# Nanobody substitutions against a polymerase nucleotidyl transferase domain-containing protein

The target is a polymerase nucleotidyl transferase domain-containing protein from the Bacteroidota/Chlorobiota group.

Target sequence: MNSKEKHIIALIKSKIQGKNPEADIILFGSHARGNANNDSDWDILILLKSSDVSRKLEQEYRHELFDVELETGEPISTFVFSKTDWETNHSVTPLYYNISREGIRI

Starting nanobody, numbered sequentially along its chain: EVQLVESGGGLVQAGGFLRLSCELRGSTVSRYTMAWFRQAPGKEREFVAGMRRNGGTVEFVKGRFTISRDNAKSTVYLQMSSLKPEDTAIYFCARDDDPYTISLTPDGYYWGRGTQVTVSS

This is the structural model for those sequences.
């Protein structure tokens, strides 16, 4: 990873940990695979210990990462689930499979 | 018992090359996510490079440090080039029981003893 990519990861981590130090933050997609281009989104999965992730809570995390997008000019796609829901209800999805093969826990 | 044994550290001049080795005893490196971290005096351990079971890598010192492995020798390498004084640190080999993801944080890893790398100007 180059210095710009490391800086973006550090900003994402700082924003999310500042809001919730117990959140798991996982980079996936082309930036995790090392084949991103200038137009590629930063794909970020956030897993929360809460049993329920409301639309409001999801939007709070999207808002935190939108600040990183504004600072860096890099588009960020944000996905938010409870850890329990992720493991029980999403484990057979293509998204889950991709993350289990390419995920980077930041 | 599964053990990590690092070697290959030492004193090297700036601009030089060094290859660190990490032998996994009691199992094979191809079962795990393997990583290198480093810790400079007074600083926290920081991620350097990692490799998943499927061979996918993440390398934080772009263009200078490369992770590789030899499954027959159950060994992971860190090839270091164009070394700089700021690369001076104890380098740790690490394994994660999750063979699919690479963690950039020290939590959840099993650690070797570390090997000292010192880069003189």
């Amino acid at each position: 990873m180059n210095s710009k990519e490391k800086h973006i990861i550090a900003l994402i981590k700082s924003k999310i940990q500042g809001k919730n130090p117990e959140a798991d933050i996982i980079l996936f997609g082309s930036h995790a695979r090392g084949n991103a281009n200038n137009d590629s989104d930063w794909d970020i999965l956030i897993l929360l210990k809460s049993s329920d992730v409301s639309r409001k809570l999801e939007q709070e995390y999207r808002h935190e990462l939108f600040d990183v997008e504004l600072e860096t000019g890099e588009p960020i796609s944000t996905f938010v689930f409870s850890k329990t829901d992720w493991e029980t209800n999403h484990s057979v999805t293509p998204l889950y499979y991709n993350i289990s093969r390419e995920g980077i826990r930041i | 018992e599964v053990q990590l044994v690092e070697s290959g550290g030492g004193l090297v001049q700036a601009g030089g090359f060094l290859r660190l080795s990490c032998e996994l005893r009691g199992s094979t490196v191809s079962r795990y996510t393997m990583a290198w971290f480093r810790q400079a005096p007074g600083k926290e351990r920081e991620f350097v490079a990692g490799m998943r079971r499927n061979g996918g890598t993440v390398e934080f010192v772009k263009g200078r440090f490369t992770i590789s492995r030899d499954n027959a020798k159950s060994t992971v390498y860190l090839q270091m080039s164009s070394l700089k004084p700021e690369d001076t640190a104890i380098y740790f080999c690490a394994r994660d029981d999750d063979p699919y993801t690479i963690s950039l944080t020290p939590d959840g890893y099993y650690w070797g003893r570390g090997t000292q790398v010192t880069v003189s100007s």

All structures and binding outcomes here are computed predictions, and none comes from an assay.

1. Is predicted binding preserved, improved or reduced following N54T in CDR2 and T101I in CDR3? Greatly improved. The starting nanobody cannot be placed reliably, whereas the variant settles with its I101 against target G103, I104 and R105. Binder T54 makes no lasting contact, so the added hydrophobic packing is the likelier cause, though neither substitution is tested alone. This design becomes the reference, the best so far, on which the next step builds.

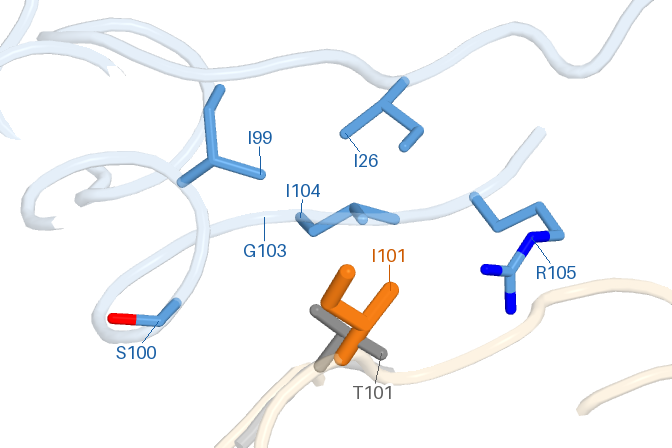
T101I near target G103, I104 and R105, with the old side chain gray, the new one orange and target residues blue. In every panel, a dashed line is a polar contact in that particular model; some don't hold up in repeat predictions, and the text doesn't count them.

2. Are R52E in CDR2 and S103I in CDR3 likely to hurt the interaction? Yes, severely, according to the prediction. Binder R52 hydrogen-bonds to the backbone of target R101, E102 and G103, while binder S103 only grazes target R105. The variant has no dependable pose. Glutamate cannot donate arginine's hydrogen bonds and may repel target E102, although S103I could also contribute. The reference stays.

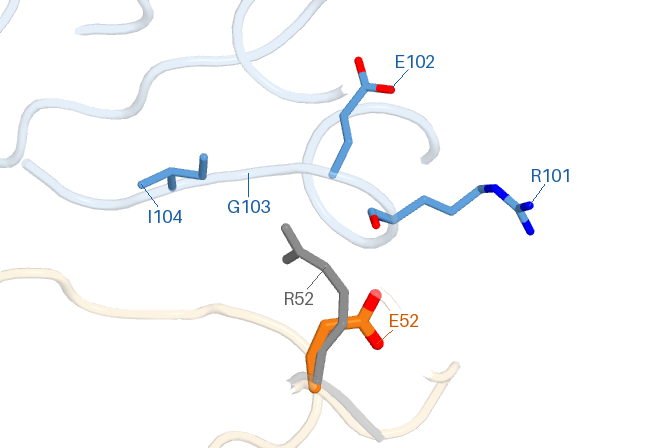
R52E, overlaid on the reference pose, beside target R101, E102, G103 and I104.

3. What is the predicted outcome of R52M with L104F in CDR3? A large reduction. In the reference, binder L104 rests on target I104 and I106 and shares a backbone hydrogen bond with target R105. The variant cannot be positioned with confidence. Methionine lacks arginine's donors and phenylalanine is bulkier than leucine, so either might be responsible. Neither is kept.

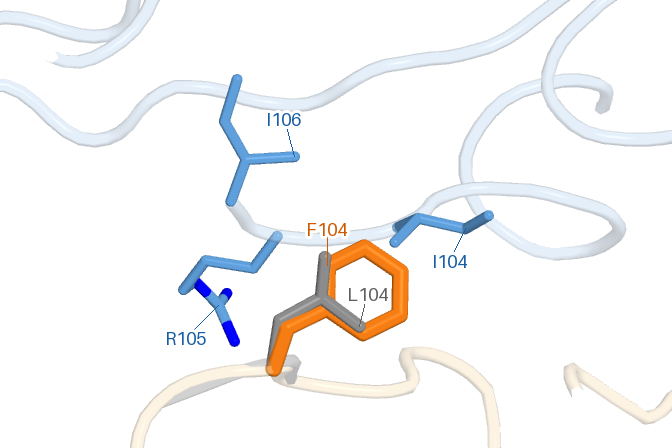
L104F, overlaid on the reference pose, beside target I104, R105 and I106.

4. With V58Y in CDR2 and L104V, is the nanobody expected to bind more tightly or more loosely than the reference? More loosely. Tyrosine keeps V58's contact with target I104 and also reaches target M1 and A32, but the shorter valine at binder 104 loses target I104. Elsewhere, binder D98 gains a salt bridge to target R105, and binder I101 and I102 gain packing on target I99 and I104, respectively. However, the backbones of binder E59 and F60 lose hydrogen bonds to target M1 and K6. The losses apparently outweigh the gains, and the pair is dropped.

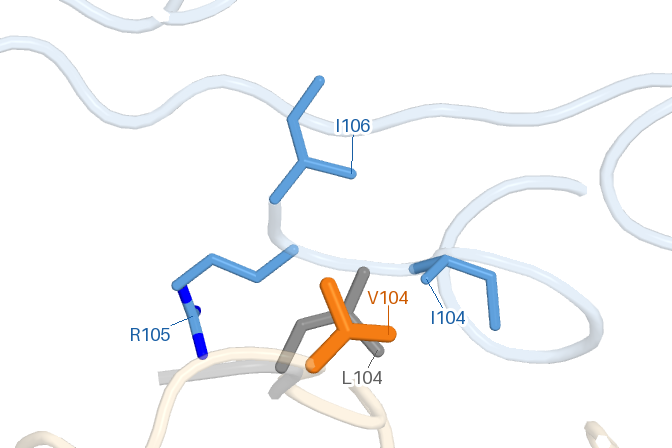
L104V beside target I104, R105 and I106.

5. Assume V58F is introduced alone. Is binding predicted to drop? No, it is predicted to rise. Where valine touched only target I104, the ring spans target M1, A32 and I104, and binder I102 also gains contact with target I104. Covering more nonpolar surface probably explains the benefit, and suggests that step 4 suffers from L104V or the tyrosine hydroxyl. V58F joins the reference.

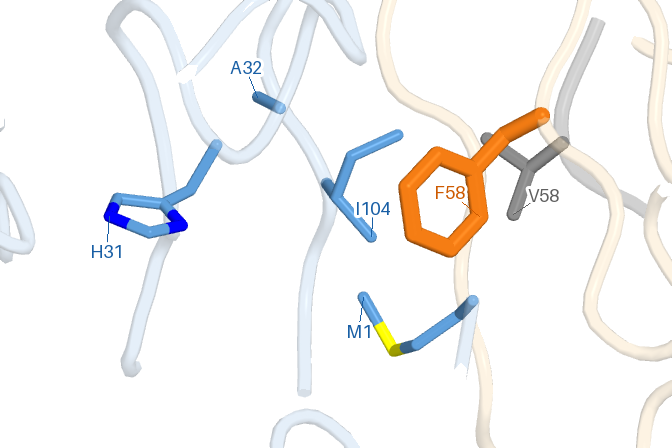
V58F among target M1, H31, A32 and I104.

6. Does Y100I in CDR3 preserve, improve or reduce modelled binding? It reduces it sharply. Both side chains lie against target S100, but binder I102 loses its backbone hydrogen bond to target G103. Tyrosine may help hold the loop in a shape that β-branched isoleucine does not support. Y100 stays.

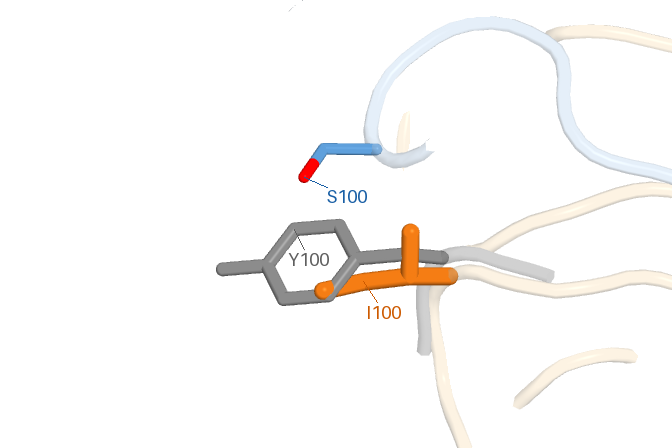
Y100I next to target S100.

7. Are the CDR3 substitutions I102L and S103T likely to harm the interaction? Yes, the predicted harm is large. Leucine retains I102's backbone hydrogen bonds with target G103 and R105 but no longer packs against target I104. Threonine hydrogen-bonds to and rests on target R105, which serine hardly reached. That apparently cannot compensate, especially as binder F60 loses its bond to target K6 and binder L104 leaves target I106. The reference is unchanged.

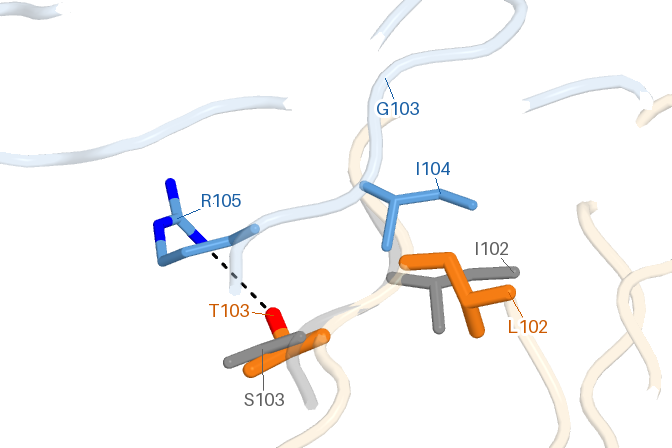
I102L and S103T beside target G103, I104 and R105.

8. What is the computed binding outcome of I102L by itself? A steep reduction. The backbone bonds again survive while the contact with target I104 disappears, so this substitution could account for step 7 on its own. Since leucine and isoleucine are the same size, the position of the branch seems to matter. I102 is retained.

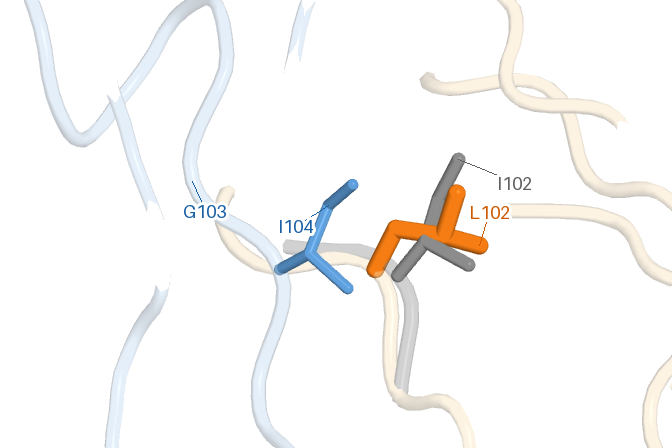
I102L beside target G103 and I104.

9. Should a variant with S103G and L104F bind more tightly or more loosely than the reference? Far more loosely, in the prediction. Glycine, like serine, only brushes target R105. Phenylalanine keeps leucine's contacts and adds target M1, but binder F60 loses its bond to target K6, and binder I102 comes off target I104. The ring may displace its neighbors, or glycine may slacken the loop. Both are discarded.

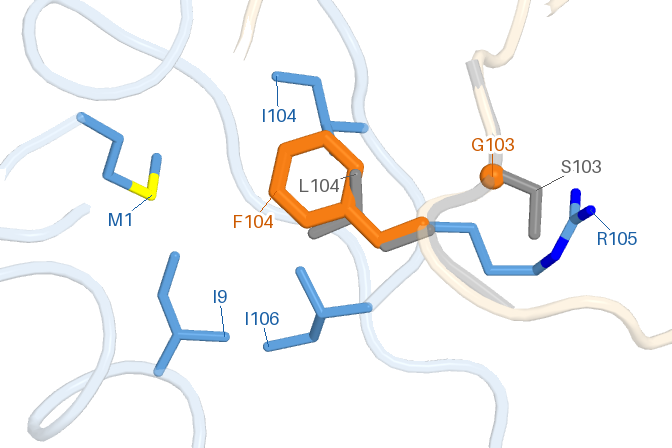
S103G and L104F with target M1, I104, R105 and I106.

10. Suppose D96H and S103T are made in CDR3. Is binding predicted to fall? No, it is predicted to improve. Threonine turns serine's glancing contact with target R105 into a hydrogen bond and packing, plausibly because it offers a methyl group alongside the hydroxyl. Binder D96 had no steady contact, and histidine just reaches target R105. Neither substitution is isolated, so both enter the reference with their shares of the gain unknown.

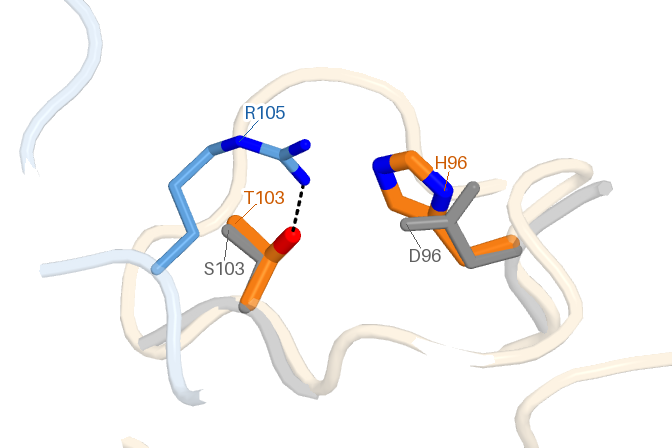
D96H and S103T around target R105.

11. Is predicted binding preserved, improved or reduced after R52F and F58I? Greatly reduced. Binder F52 lies against target E102, G103 and I104 but cannot make arginine's hydrogen bonds. Binder I58 loses the ring's contact with target A32, and binder I102 loses target I104. The new nonpolar contact seems a poor exchange for these, and the reference stands.

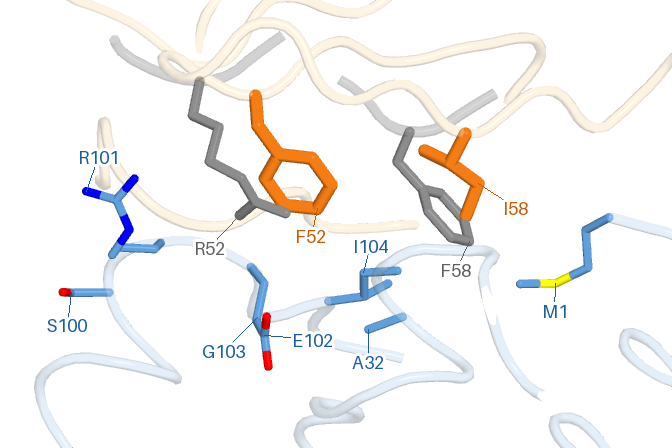
R52F and F58I with target M1, A32 and S100 through I104.

12. Would R52N with I102M be expected to hurt the interaction? Yes, badly. Asparagine hydrogen-bonds to the backbone of target R101 but, unlike arginine, misses E102 and G103. Methionine keeps isoleucine's backbone bonds and its contact with target I104. This points toward asparagine's shorter reach, though methionine's flexibility may also cost something. Neither goes forward.

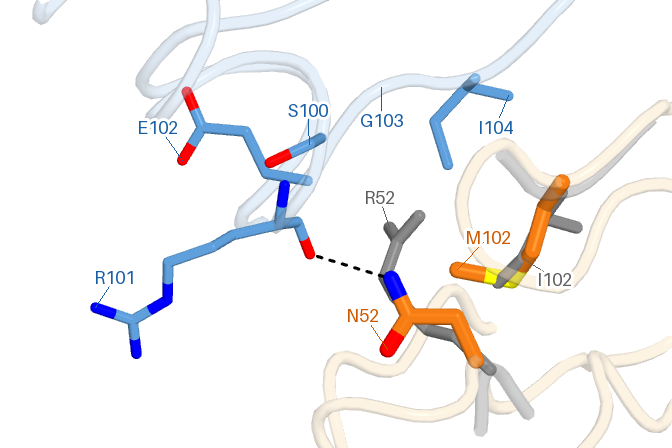
R52N and I102M along target S100 through I104.

13. What happens to computed binding with R52L and T103S? It falls a long way. No reliable pose emerges, so the new contacts are unknown. Leucine has no side-chain donors for the target backbone, and returning to serine probably weakens the hold on target R105. The reference keeps R52 and T103.

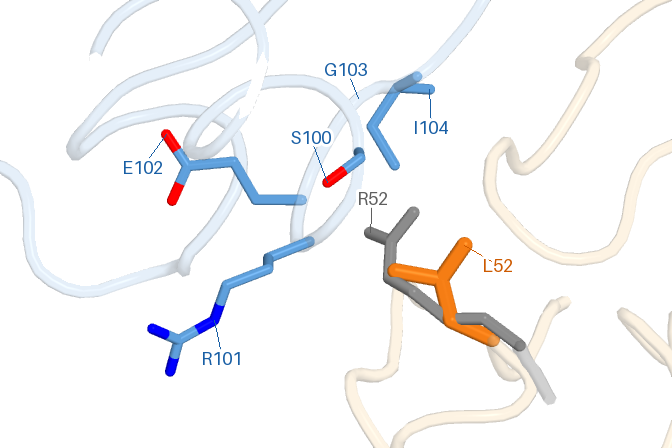
R52L beside target S100 through I104.

14. Is the variant with F58Y and L104Q modelled to bind more tightly or more loosely? Much more loosely than the reference. Tyrosine keeps target M1 and I104 but loses A32, and binder E59 loses its backbone bond with target M1, as in step 4. Glutamine preserves leucine's contacts and adds target I106, yet puts a polar amide beside hydrophobic side chains. Either added polar group could be at fault, and both are rejected.

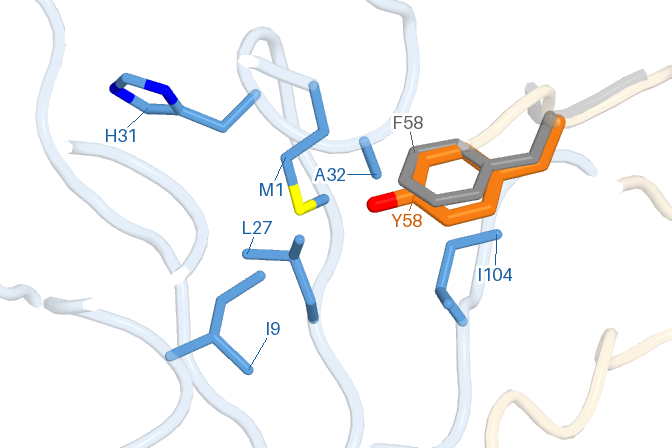
F58Y among target M1, H31, A32 and I104.

15. Assume I102P and L104I are introduced. Is binding predicted to drop? Yes, steeply. Both original residues pack against target I104 and pair with the target backbone, while the variant's placement is uncertain. Proline lacks a backbone NH and probably breaks that pairing, though isoleucine's different branching may contribute. The reference remains.

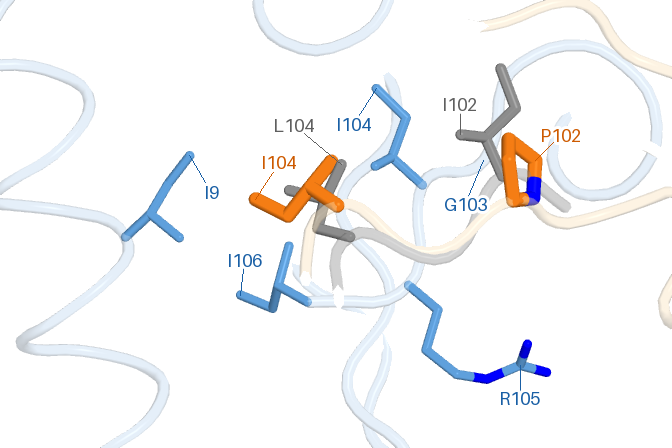
I102P and L104I along target G103 through I106.

16. Do T103P and L104M preserve, improve or reduce predicted binding? They reduce it greatly. Proline still touches target R105 but gives up threonine's hydrogen bond. Methionine maintains leucine's contacts and also reaches target I106. The lost bond and proline's constrained backbone are plausible causes, although methionine cannot be cleared. Neither is adopted.

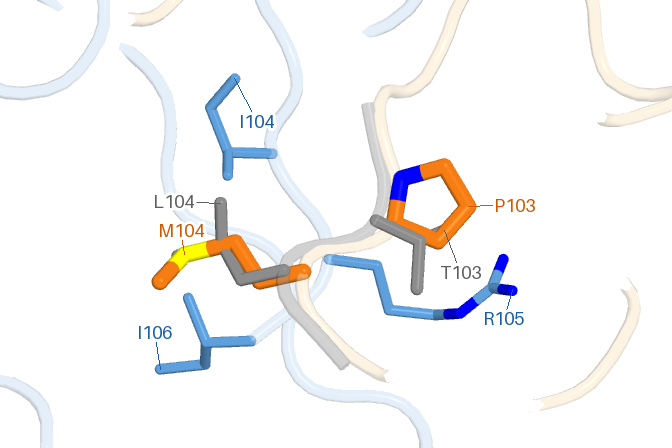
T103P and L104M beside target I104, R105 and I106.

17. Are F58M and I102D likely to weaken the interaction? Yes, a large loss is predicted. Binder F58 and I102 both lean on target I104 in the reference, and the variant finds no convincing pose. Aspartate would bring a charge to that hydrophobic contact, while methionine lacks the ring's broad face. The pair is set aside.

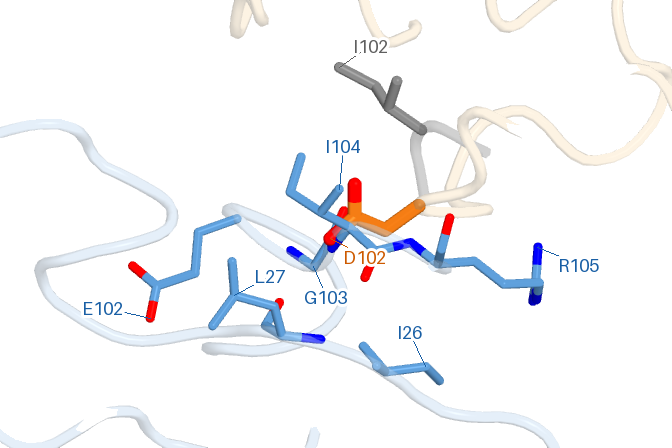
I102D, overlaid on the reference pose, near target G103, I104 and R105.

The best design comes from step 10. It carries N54T, V58F, D96H, T101I and S103T, has a confidently modelled interface, and is predicted to bind far better than the start.

Final sequence: EVQLVESGGGLVQAGGFLRLSCELRGSTVSRYTMAWFRQAPGKEREFVAGMRRTGGTFEFVKGRFTISRDNAKSTVYLQMSSLKPEDTAIYFCARHDDPYIITLTPDGYYWGRGTQVTVSS

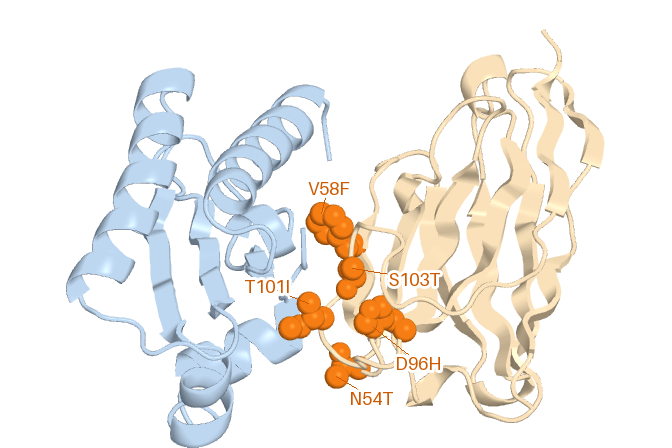
The final complex, with the target pale blue, the binder pale orange and side chains that differ from the start as orange spheres.

The predictions favor a CDR3 whose backbone pairs with target G103 and R105, with binder I101, I102 and L104 supplying aliphatic packing around target I104. Target R105 suits an acidic partner at binder 98 and threonine at 103, while binder 100 prefers tyrosine to isoleucine. In CDR2, they favor arginine at 52 to bond with the target backbone and phenylalanine at 58 to cover target M1, A32 and I104, with the backbones of binder E59 and F60 holding target M1. They disfavor every tested variant that replaces binder R52, I102 or L104, although among these only I102L is tested alone. Proline in the paired stretch, polar groups at the hydrophobic contacts and extra packing gained at the expense of backbone hydrogen bonds all look best avoided.